# Substitutions in an antibody Fv against the TrpR-like protein YerC/YecD

The target was YerC/YecD, a TrpR-like protein from Eubacteriales, and the sequence used may represent one domain of it. The binder was a 229-residue antibody Fv, made of heavy (HC) and light (LC) variable domains.

Target: MTKQPDERKALLFSAVLSLKTPEECENFFCDLCTKTELREMTKRLWAAKLILEGKKYSEIVEETGLSTATITRVNGSLRDGSEGYMTVLSRILKNTEEGK

Starting design: VH: QVQLQQPGAELVKPGASVKLSCKASGYVSNVDQFHWVKQRPGRGLEWIGRIWYFNGKAAYNEKFKSKATLQVDKPSSTAYMQLSSLTSEDSAVYYCARVVSLRNSLVEYWGQGTTLTVSS VL: QAVVTQESALTTSPGETVTLTCRSSTGAITTGNLVNWVQEKPDHLFTGLIGGISIRTPGVPARFSGSLIGDKAALTITGGQTEDEAIYFCALLLDKSIVFGGGTKLTVL

Predicted structure:
């Protein structure tokens, strides 16, 4: 493997970690991504949230418009992936029972 | 709110294995983690590992990777830690702790601990 | 091997303000370390006090507050009380592991 791909990932991750406000996030991702790319990313993250909330696949299709194949990949990442969804969503989702 | 029930004591022989339980009362969210902590007199607290309630995936302190195995049983809302090849060095109080609001906490709610005695 | 360091013992008096500190061998403590403060009272009674540097666990008295001071984390007890006599641990998330400090024995005389 060359060092260039690792350096490009490091720059991207440093850029993401530097964002301070929702406005900065929107501006950066709107510049970085096409509208379609950003839309698909938001839908995948939303689907991960719904899976953790115990929603059925049919409900997730209706809310997001994602294919069942994509939802299955999201679920696979939640169950056996790199813990990226679990780590981030556990930090930002509120406990919906009696705690909030 | 959140309460974690652990047996008060376990007495086991060297070389055996033991499975310590931690039963949660009330709701357990799919984003919750259960953590396990070892305490020996005068030696402070050692983090053993944690496990996601949703998928049963665990991460371990390197020191404990060959000693401890973490599990969850979702139907009973119970986390388990199995300790293998017990020696006198494993005699300690073992706590389970739970994170309910992960954004703000690492080890928010604690069980009362199980005192494990490894003796002939 | 990261080491988290706390004062071994501190003494205070009822009504006084005392600050306990927590330092990491890996560098300055940041929000990503998810600083927790935990109280141990006799008979192995552990209570989470503070998470996320400064957020009190529900039911924890307002006299307990958490902050970052320079490169350290701090637990401040404003107007300490006799029941605050305990051992206080900080805990940091460091590279996917939780590392506890050695604990500070607080005596209230």
């Amino acid at each position: 493997m060359t060092k260039q791909p690792d350096e490009r990932k490091a720059l991207l991750f440093s850029a993401v970690l530097s964002l301070k406000t929702p406005e900065e996030c929107e501006n950066f991702f709107c510049d970085l991504c096409t509208k379609t790319e950003l839309r698909e990313m938001t839908k995948r993250l939303w689907a991960a949230k719904l899976i953790l909330e115990g929603k059925k696949y049919s409900e997730i299709v209706e809310e997001t418009g994602l294919s069942t194949a994509t939802i299955t990949r999201v679920n696979g990442s939640l169950r056996d992936g790199s813990e990226g969804y679990m780590t981030v969503l556990s930090r930002i989702l509120k406990n919906t029972e009696e705690g909030k | 709110q959140v309460q974690l029930q652990q047996p008060g004591a376990e007495l086991v022989k060297p070389g055996a294995s033991v499975k310590l339980s931690c039963k949660a009362s009330g709701y357990v969210s799919n984003v919750d983690q259960f953590h396990w902590v070892k305490q020996r007199p005068g030696r402070g607290l050692e983090w053993i590992g944690r496990i996601w309630y949703f998928n049963g995936k665990a991460a371990y302190n390197e020191k404990f990777k060959s000693k401890a195995t973490l599990q969850v049983d979702k139907p009973s809302s119970t986390a388990y830690m199995q300790l293998s090849s017990l020696t006198s060095e494993d005699s300690a109080v073992y706590y389970c702790a739970r994170v309910v609001s992960l954004r703000n906490s690492l080890v928010e709610y604690w069980g009362q601990g199980t005192t494990l005695t490894v003796s002939s | 091997q990261a080491v988290v360091t706390q004062e071994s013992a501190l003494t205070t008096s009822p009504g006084e303000t005392v600050t306990l500190t927590c330092r990491s061998s890996t560098g300055a403590i940041t929000t990503g370390n998810l600083v927790n403060w935990v109280q141990e009272k006799p008979d192995h009674l552990f209570t989470g006090l503070i998470g996320g540097i400064s957020i009190r666990t529900p039911g924890v008295p307002a006299r307990f507050s958490g902050s970052l001071i320079g490169d350290k984390a701090a637990l401040t007890i404003t107007g300490g009380q006799t029941e605050d006599e305990a051992i206080y641990f900080c805990a940091l998330l460091l590279d996917k592991s939780i590392v506890f400090g050695g604990g500070t024995k607080l005596t209230v005389l």

The site comprised the target's helical residues Ile51, Leu52, Asn75, Leu78, Arg79, Met86, Thr87 and Leu89 to Ile92, together with its loop residues Asp80, Gly81, Glu83, Leu93, Asn95 and Thr96.

All structures and changes in binding came from computation, and none was measured. Numbering runs sequentially along each chain, and binder residues carry an HC or LC prefix. Each variant was built on and compared with the incumbent, the best design up to that point. The first incumbent was the starting design, which could not be placed reliably on the target.

## HC Asn30Leu, Arg50His and Asn55Trp

Combining HC Asn30Leu in CDR-H1 with HC Arg50His and Asn55Trp in CDR-H2 gave a poorer predicted binder. Two amides had become hydrophobic side chains and a positive charge was largely removed. Neither design had a dependable pose, so contacts could not explain the decline. The starting design remained the incumbent.

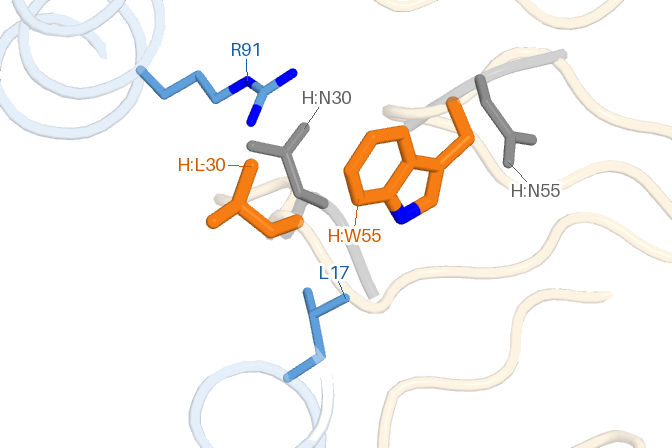
HC Asn55Trp and Asn30Leu are shown with target Leu17 and Arg91, the old binder overlaid on the new pose, with old side chains gray, new ones orange and target residues blue. Each close-up shows one of several predicted models, with close polar atoms joined by dashes; the text counts only contacts that most of the models share.

## HC Val31Met

With HC Val31Met, in CDR-H1, predicted affinity increased. The model now settled into a credible pose, in which the methionine rested against target Leu52, Ser90 and Leu93. A longer, flexible nonpolar side chain plausibly reached the leucines more easily than valine could. This variant became the incumbent.

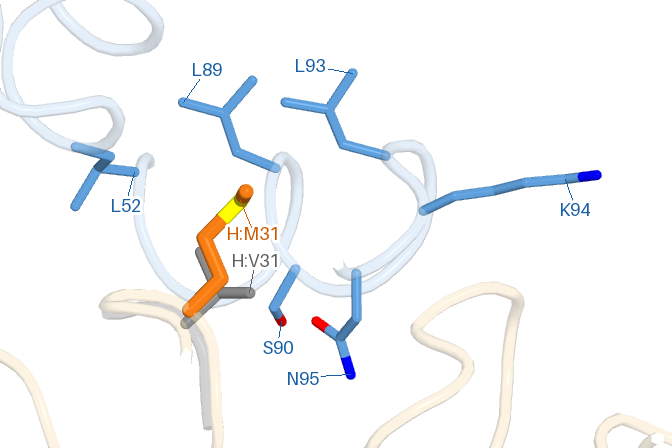
HC Val31Met is shown among target Leu52, Leu89, Ser90 and Leu93.

## HC Tyr27Asn

HC Tyr27Asn left predicted affinity essentially unchanged. The CDR-H1 tyrosine had only grazed target Glu98, and the asparagine likewise brushed target Glu97. The ring appeared to contribute little at this edge of the interface. The substitution was not kept.

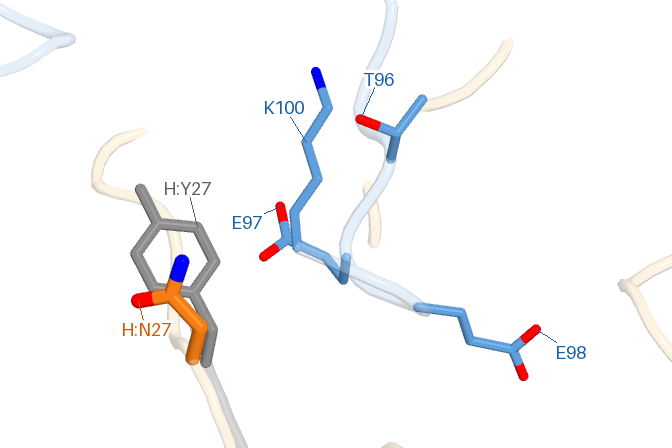
HC Tyr27Asn is shown near target Thr96, Glu97, Glu98 and Lys100.

## HC Met31Val and Leu102Glu, LC Thr57Val

The variant carrying HC Met31Val, HC Leu102Glu and LC Thr57Val was neither a better nor a poorer predicted binder. HC Val31 retained contact with target Ser90 but lost the leucines. In CDR-H3, HC Leu102 had only skimmed target Ser90, whereas the glutamate lay against the oppositely charged target Lys94. HC Tyr27 also picked up target Gly99, while LC position 57 stayed uninvolved.

The new contacts may have offset the loss of methionine, though their effects could not be separated. The incumbent stood.

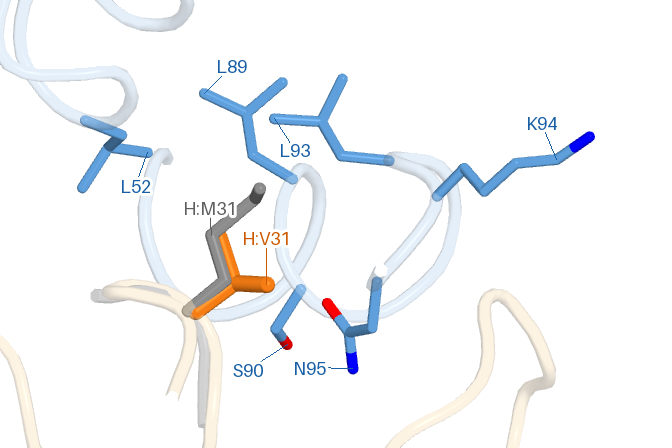
HC Met31Val is shown with target Leu52, Ser90, Leu93 and Lys94.

## HC Asp32Asn, Trp52Val and Lys57Gln

Predicted affinity decreased sharply with HC Asp32Asn, Trp52Val and Lys57Gln. In the incumbent, HC Asp32 had hydrogen-bonded to target Asn95, and HC Lys57 had formed a salt bridge with target Asp80. HC Trp52 had covered target Met86 and Ser90 while donating a hydrogen bond to target Glu83.

Valine has neither the broad ring nor the donor of tryptophan, and glutamine lacks lysine's charge. These CDR-H2 losses probably mattered, but no single one could be blamed. The variant had no reliable pose and was discarded.

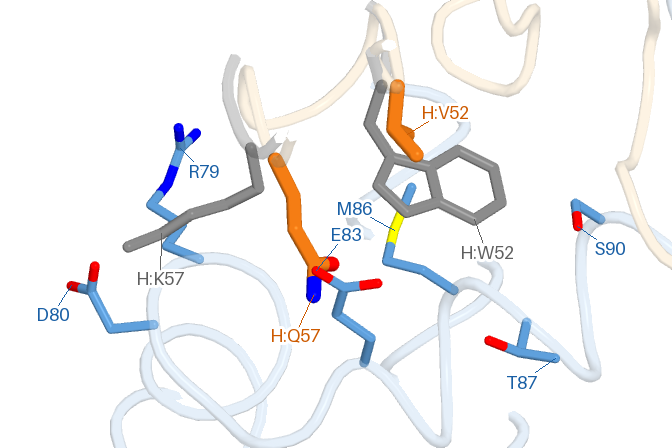
HC Trp52Val and Lys57Gln are overlaid on the earlier design's pose, with target Asp80, Glu83, Met86 and Ser90.

## HC Gly26Ser

HC Gly26Ser made no appreciable difference to predicted affinity. Neither residue at this CDR-H1 position engaged the target consistently, so the added hydroxyl apparently found no partner. Glycine was retained.

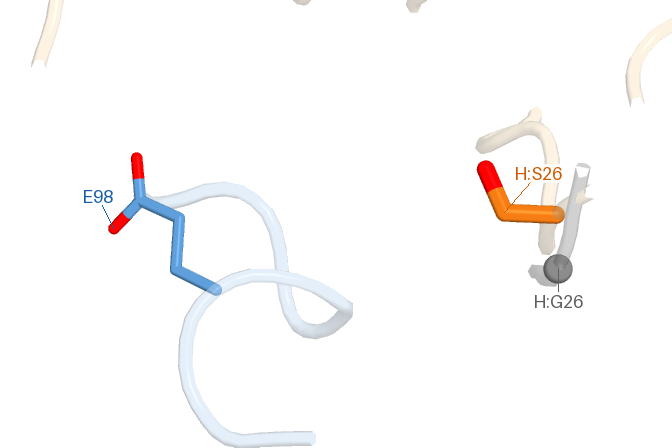
HC Gly26Ser is shown with target Glu98.

## HC Asn55Ser and Glu108Met, LC Ile53Thr

Together, HC Asn55Ser, HC Glu108Met and LC Ile53Thr produced a much better predicted binder. The serine kept the asparagine's contact with target Arg79 but gave up its hydrogen bond to the backbone of target Leu78. HC position 108 in CDR-H3 and LC position 53 in CDR-L2 had no lasting target contact before or after.

The pose shifted. HC Lys57 gained a salt bridge and packing with target Glu83, plus a hydrogen bond to the backbone of target Gly81, while HC Met31 left target Leu52. A closer fit to the acidic loop may have helped, but the gain could not be assigned to one substitution. All three entered the new incumbent.

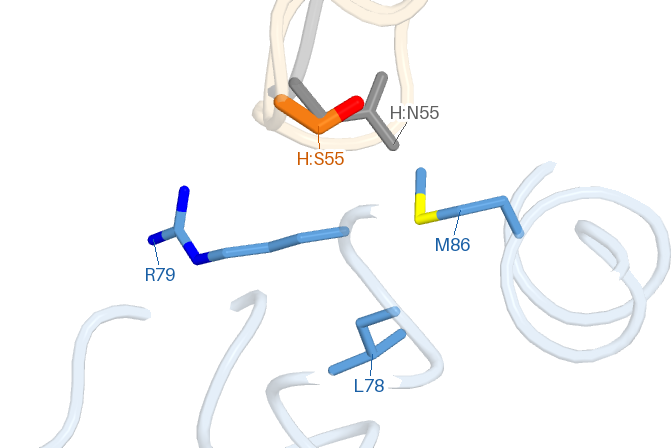
HC Asn55Ser is shown with target Leu78, Arg79 and Met86.

## HC Met31Ile, Ser55Asn and Leu102Tyr

Predicted affinity held level under HC Met31Ile, Ser55Asn and Leu102Tyr. The isoleucine added target Leu52 to the methionine's contacts with target Ser90 and Leu93. HC Asn55 restored the hydrogen bond to the target Leu78 backbone, while HC Lys57 lost its salt bridge and packing with target Glu83. Neither residue at HC position 102 made a stable contact.

Gains and losses may have balanced, and the result suggested that HC Ser55 alone did not account for the preceding improvement. The incumbent was unchanged.

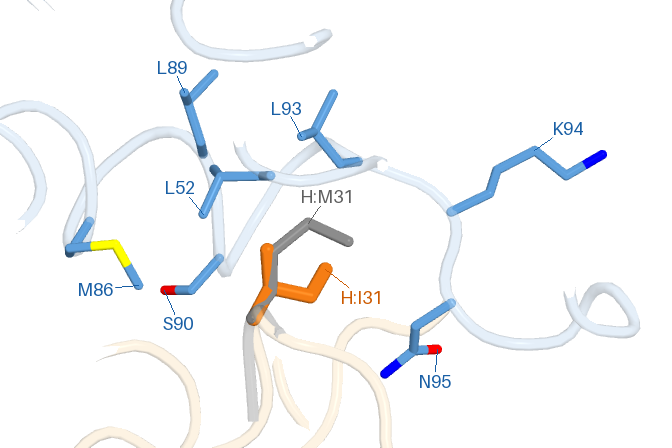
HC Met31Ile is shown beside target Leu52, Ser90 and Leu93.

## LC Thr31Glu

LC Thr31Glu yielded an equivalent predicted binder. This CDR-L1 position made no persistent target contact with either side chain, which probably explains why the new charge had so little effect. It was not adopted.

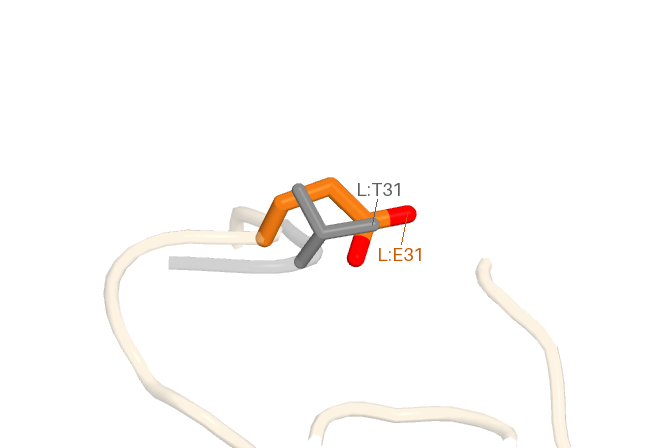
LC Thr31Glu is shown with no target residue close enough to be drawn.

## HC Ser101Gly

After HC Ser101Gly, in CDR-H3, predicted affinity stayed about the same. The serine had hydrogen-bonded to the backbones of target Arg91 and Leu93, whereas glycine only brushed target Ser90 and Arg91. A backbone-to-backbone hydrogen bond with target Arg91 passed from HC Ser105 to HC Asn104, and LC Leu34 lost contact with that arginine.

The loop seemed able to rearrange and compensate for the missing hydroxyl. The incumbent kept its serine.

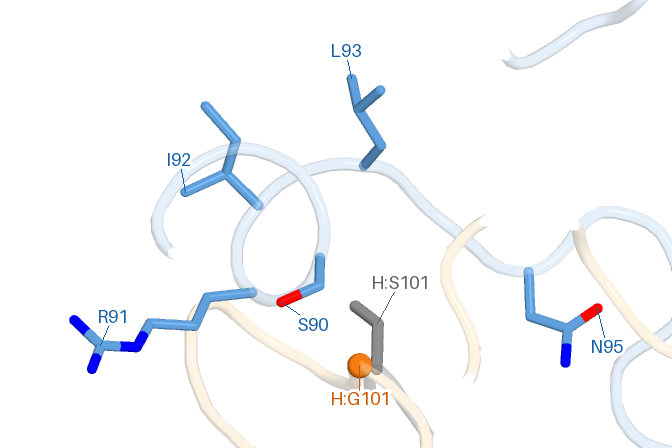
HC Ser101Gly is shown with target Ser90, Arg91 and Leu93.

## HC Asn30Ile, Arg50Gln and Ser55Gly

HC Asn30Ile, Arg50Gln and Ser55Gly made the Fv a far poorer predicted binder. HC Asn30 had lain against target Leu52 and hydrogen-bonded to its backbone, HC Arg50 had formed a salt bridge with target Glu83, and HC Ser55 had touched target Arg79.

Isoleucine cannot hydrogen-bond through its side chain, glutamine is neutral, and glycine offers no side chain for packing, so any of the three could have contributed. The pose became uncertain and the variant was dropped.

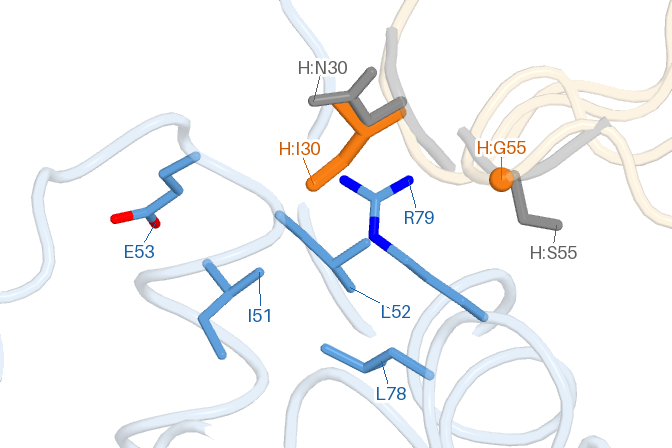
HC Asn30Ile and Ser55Gly are overlaid on the earlier design's pose, with target Ile51, Leu52, Leu78 and Arg79.

## HC Asp32Glu, Val100Ile and Leu102Met

No clear change in predicted affinity followed HC Asp32Glu, Val100Ile and Leu102Met. None of the old side chains had a regular target contact in this incumbent. The longer HC Glu32 and Ile100 just reached target Asn95, and HC Met102 still found no partner. Elsewhere, HC Met31 regained target Leu52 and HC Ser101 packed against target Arg91. These small additions apparently counted for little, and the substitutions were set aside.

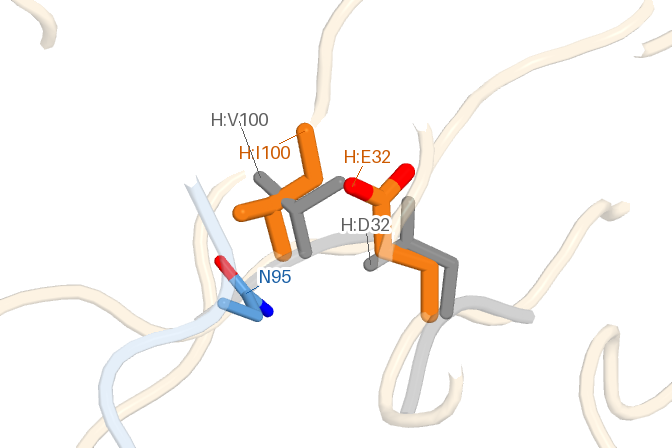
HC Asp32Glu and Val100Ile are shown with target Asn95.

## HC Tyr27Asn, Arg50Gln and Ser55Asn

With HC Tyr27Asn, Arg50Gln and Ser55Asn, predicted affinity decreased steeply. No trustworthy pose remained. The replaced residues had supplied packing on target Thr96, the salt bridge to target Glu83 and packing on target Arg79, respectively.

Both asparagines had been tolerated in earlier variants, which pointed to the loss of HC Arg50's charge as the likeliest cause. That remained an inference, since the arginine was never replaced alone. The incumbent stayed.

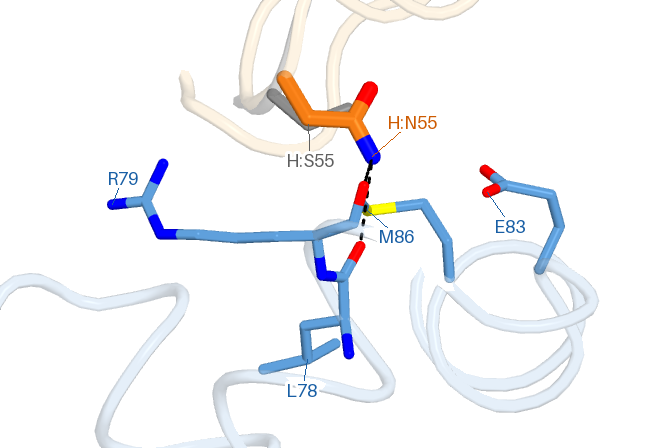
HC Ser55Asn is shown with target Leu78, Arg79, Glu83 and Met86.

## HC Met31Thr, Ser101Gly and Arg103Glu

HC Met31Thr, Ser101Gly and Arg103Glu together increased predicted affinity. The threonine kept contact with target Ser90 but lost target Leu93. Glycine traded the serine's hydrogen bonds for glancing contacts with target Ser90, Arg91 and Asn95, and HC Ser105 lost its backbone bond to target Arg91. HC Ser29 gained a hydrogen bond to target Asn95, while HC position 103 had no consistent contact with either charge.

These contacts did not readily explain the gain. HC Ser101Gly had been neutral alone, so the other substitutions or the combination were presumably responsible. The variant became the incumbent.

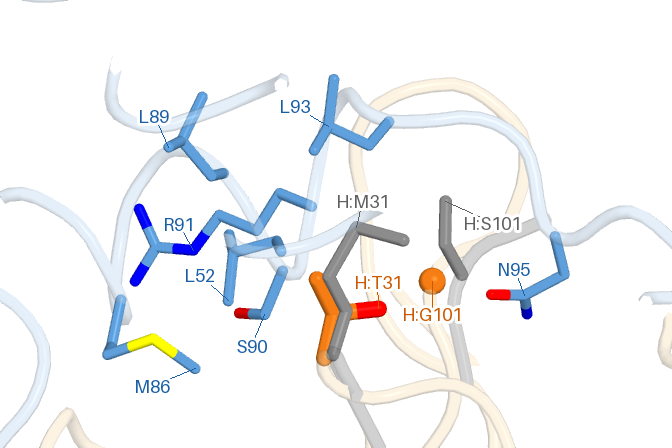
HC Met31Thr and Ser101Gly are shown with target Leu52, Ser90, Arg91, Leu93 and Asn95.

## HC Tyr27Ala and Phe54Thr, LC Leu34Tyr

A much poorer predicted binder resulted from HC Tyr27Ala, HC Phe54Thr and LC Leu34Tyr. In CDR-H2, HC Phe54 had nestled among target Ile51, Leu52, Leu78, Arg79 and Met86, but threonine reached only the methionine. HC Ala27 touched target Glu97 in place of Thr96. LC Tyr34 preserved the leucine's packing on target Arg91 and added a hydrogen bond to it. The HC Ser29 bond to target Asn95 and the HC Lys57 salt bridge with target Asp80 both disappeared.

Removing the ring from a largely hydrophobic patch was the most plausible cause, although it was not tested alone. The variant was rejected.

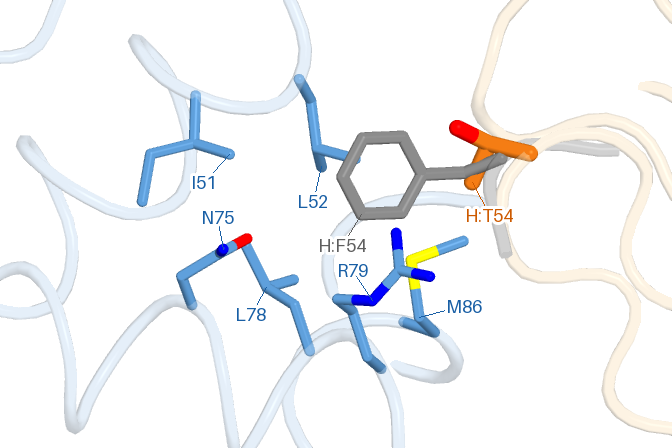
HC Phe54Thr is shown among target Ile51, Leu52, Leu78, Arg79 and Met86.

## The final design

The best design overall carried HC Val31Thr, Asn55Ser, Ser101Gly, Arg103Glu and Glu108Met, along with LC Ile53Thr. It was a far better predicted binder than the starting design, and its interface was modelled with confidence.

Final design: VH: QVQLQQPGAELVKPGASVKLSCKASGYVSNTDQFHWVKQRPGRGLEWIGRIWYFSGKAAYNEKFKSKATLQVDKPSSTAYMQLSSLTSEDSAVYYCARVVGLENSLVMYWGQGTTLTVSS VL: QAVVTQESALTTSPGETVTLTCRSSTGAITTGNLVNWVQEKPDHLFTGLIGGTSIRTPGVPARFSGSLIGDKAALTITGGQTEDEAIYFCALLLDKSIVFGGGTKLTVL

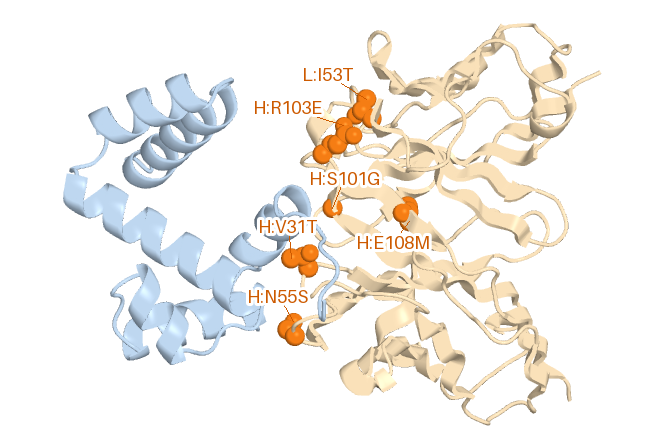
The whole final complex is shown with the target pale blue, the binder pale orange and side chains that differ from the start as orange spheres.

## What the predictions favored at this site

The predictions favored a CDR-H2 that paired aromatic side chains with positive charges. HC Phe54 filled the patch around target Leu52, Leu78 and Met86, and HC Trp52 covered target Met86 and Ser90 while hydrogen-bonding to target Glu83. HC Arg50 formed a salt bridge with target Glu83, and HC Lys57 with both Asp80 and Glu83.

Around this core, polar HC Asn30 and Ser29 bonded to the target's Leu52 backbone and Asn95, respectively, and HC Leu106 and LC Leu34 lay against target Arg91. HC position 31 accommodated methionine, isoleucine or threonine depending on its companions, and HC position 55 took serine or asparagine. Single substitutions at HC positions 26, 27 and 101 and LC position 31 changed little.

The changes to avoid were shrinking the CDR-H2 aromatics and neutralizing HC Arg50 or Lys57. Every variant that included such a change was a poorer predicted binder, although each also carried other substitutions.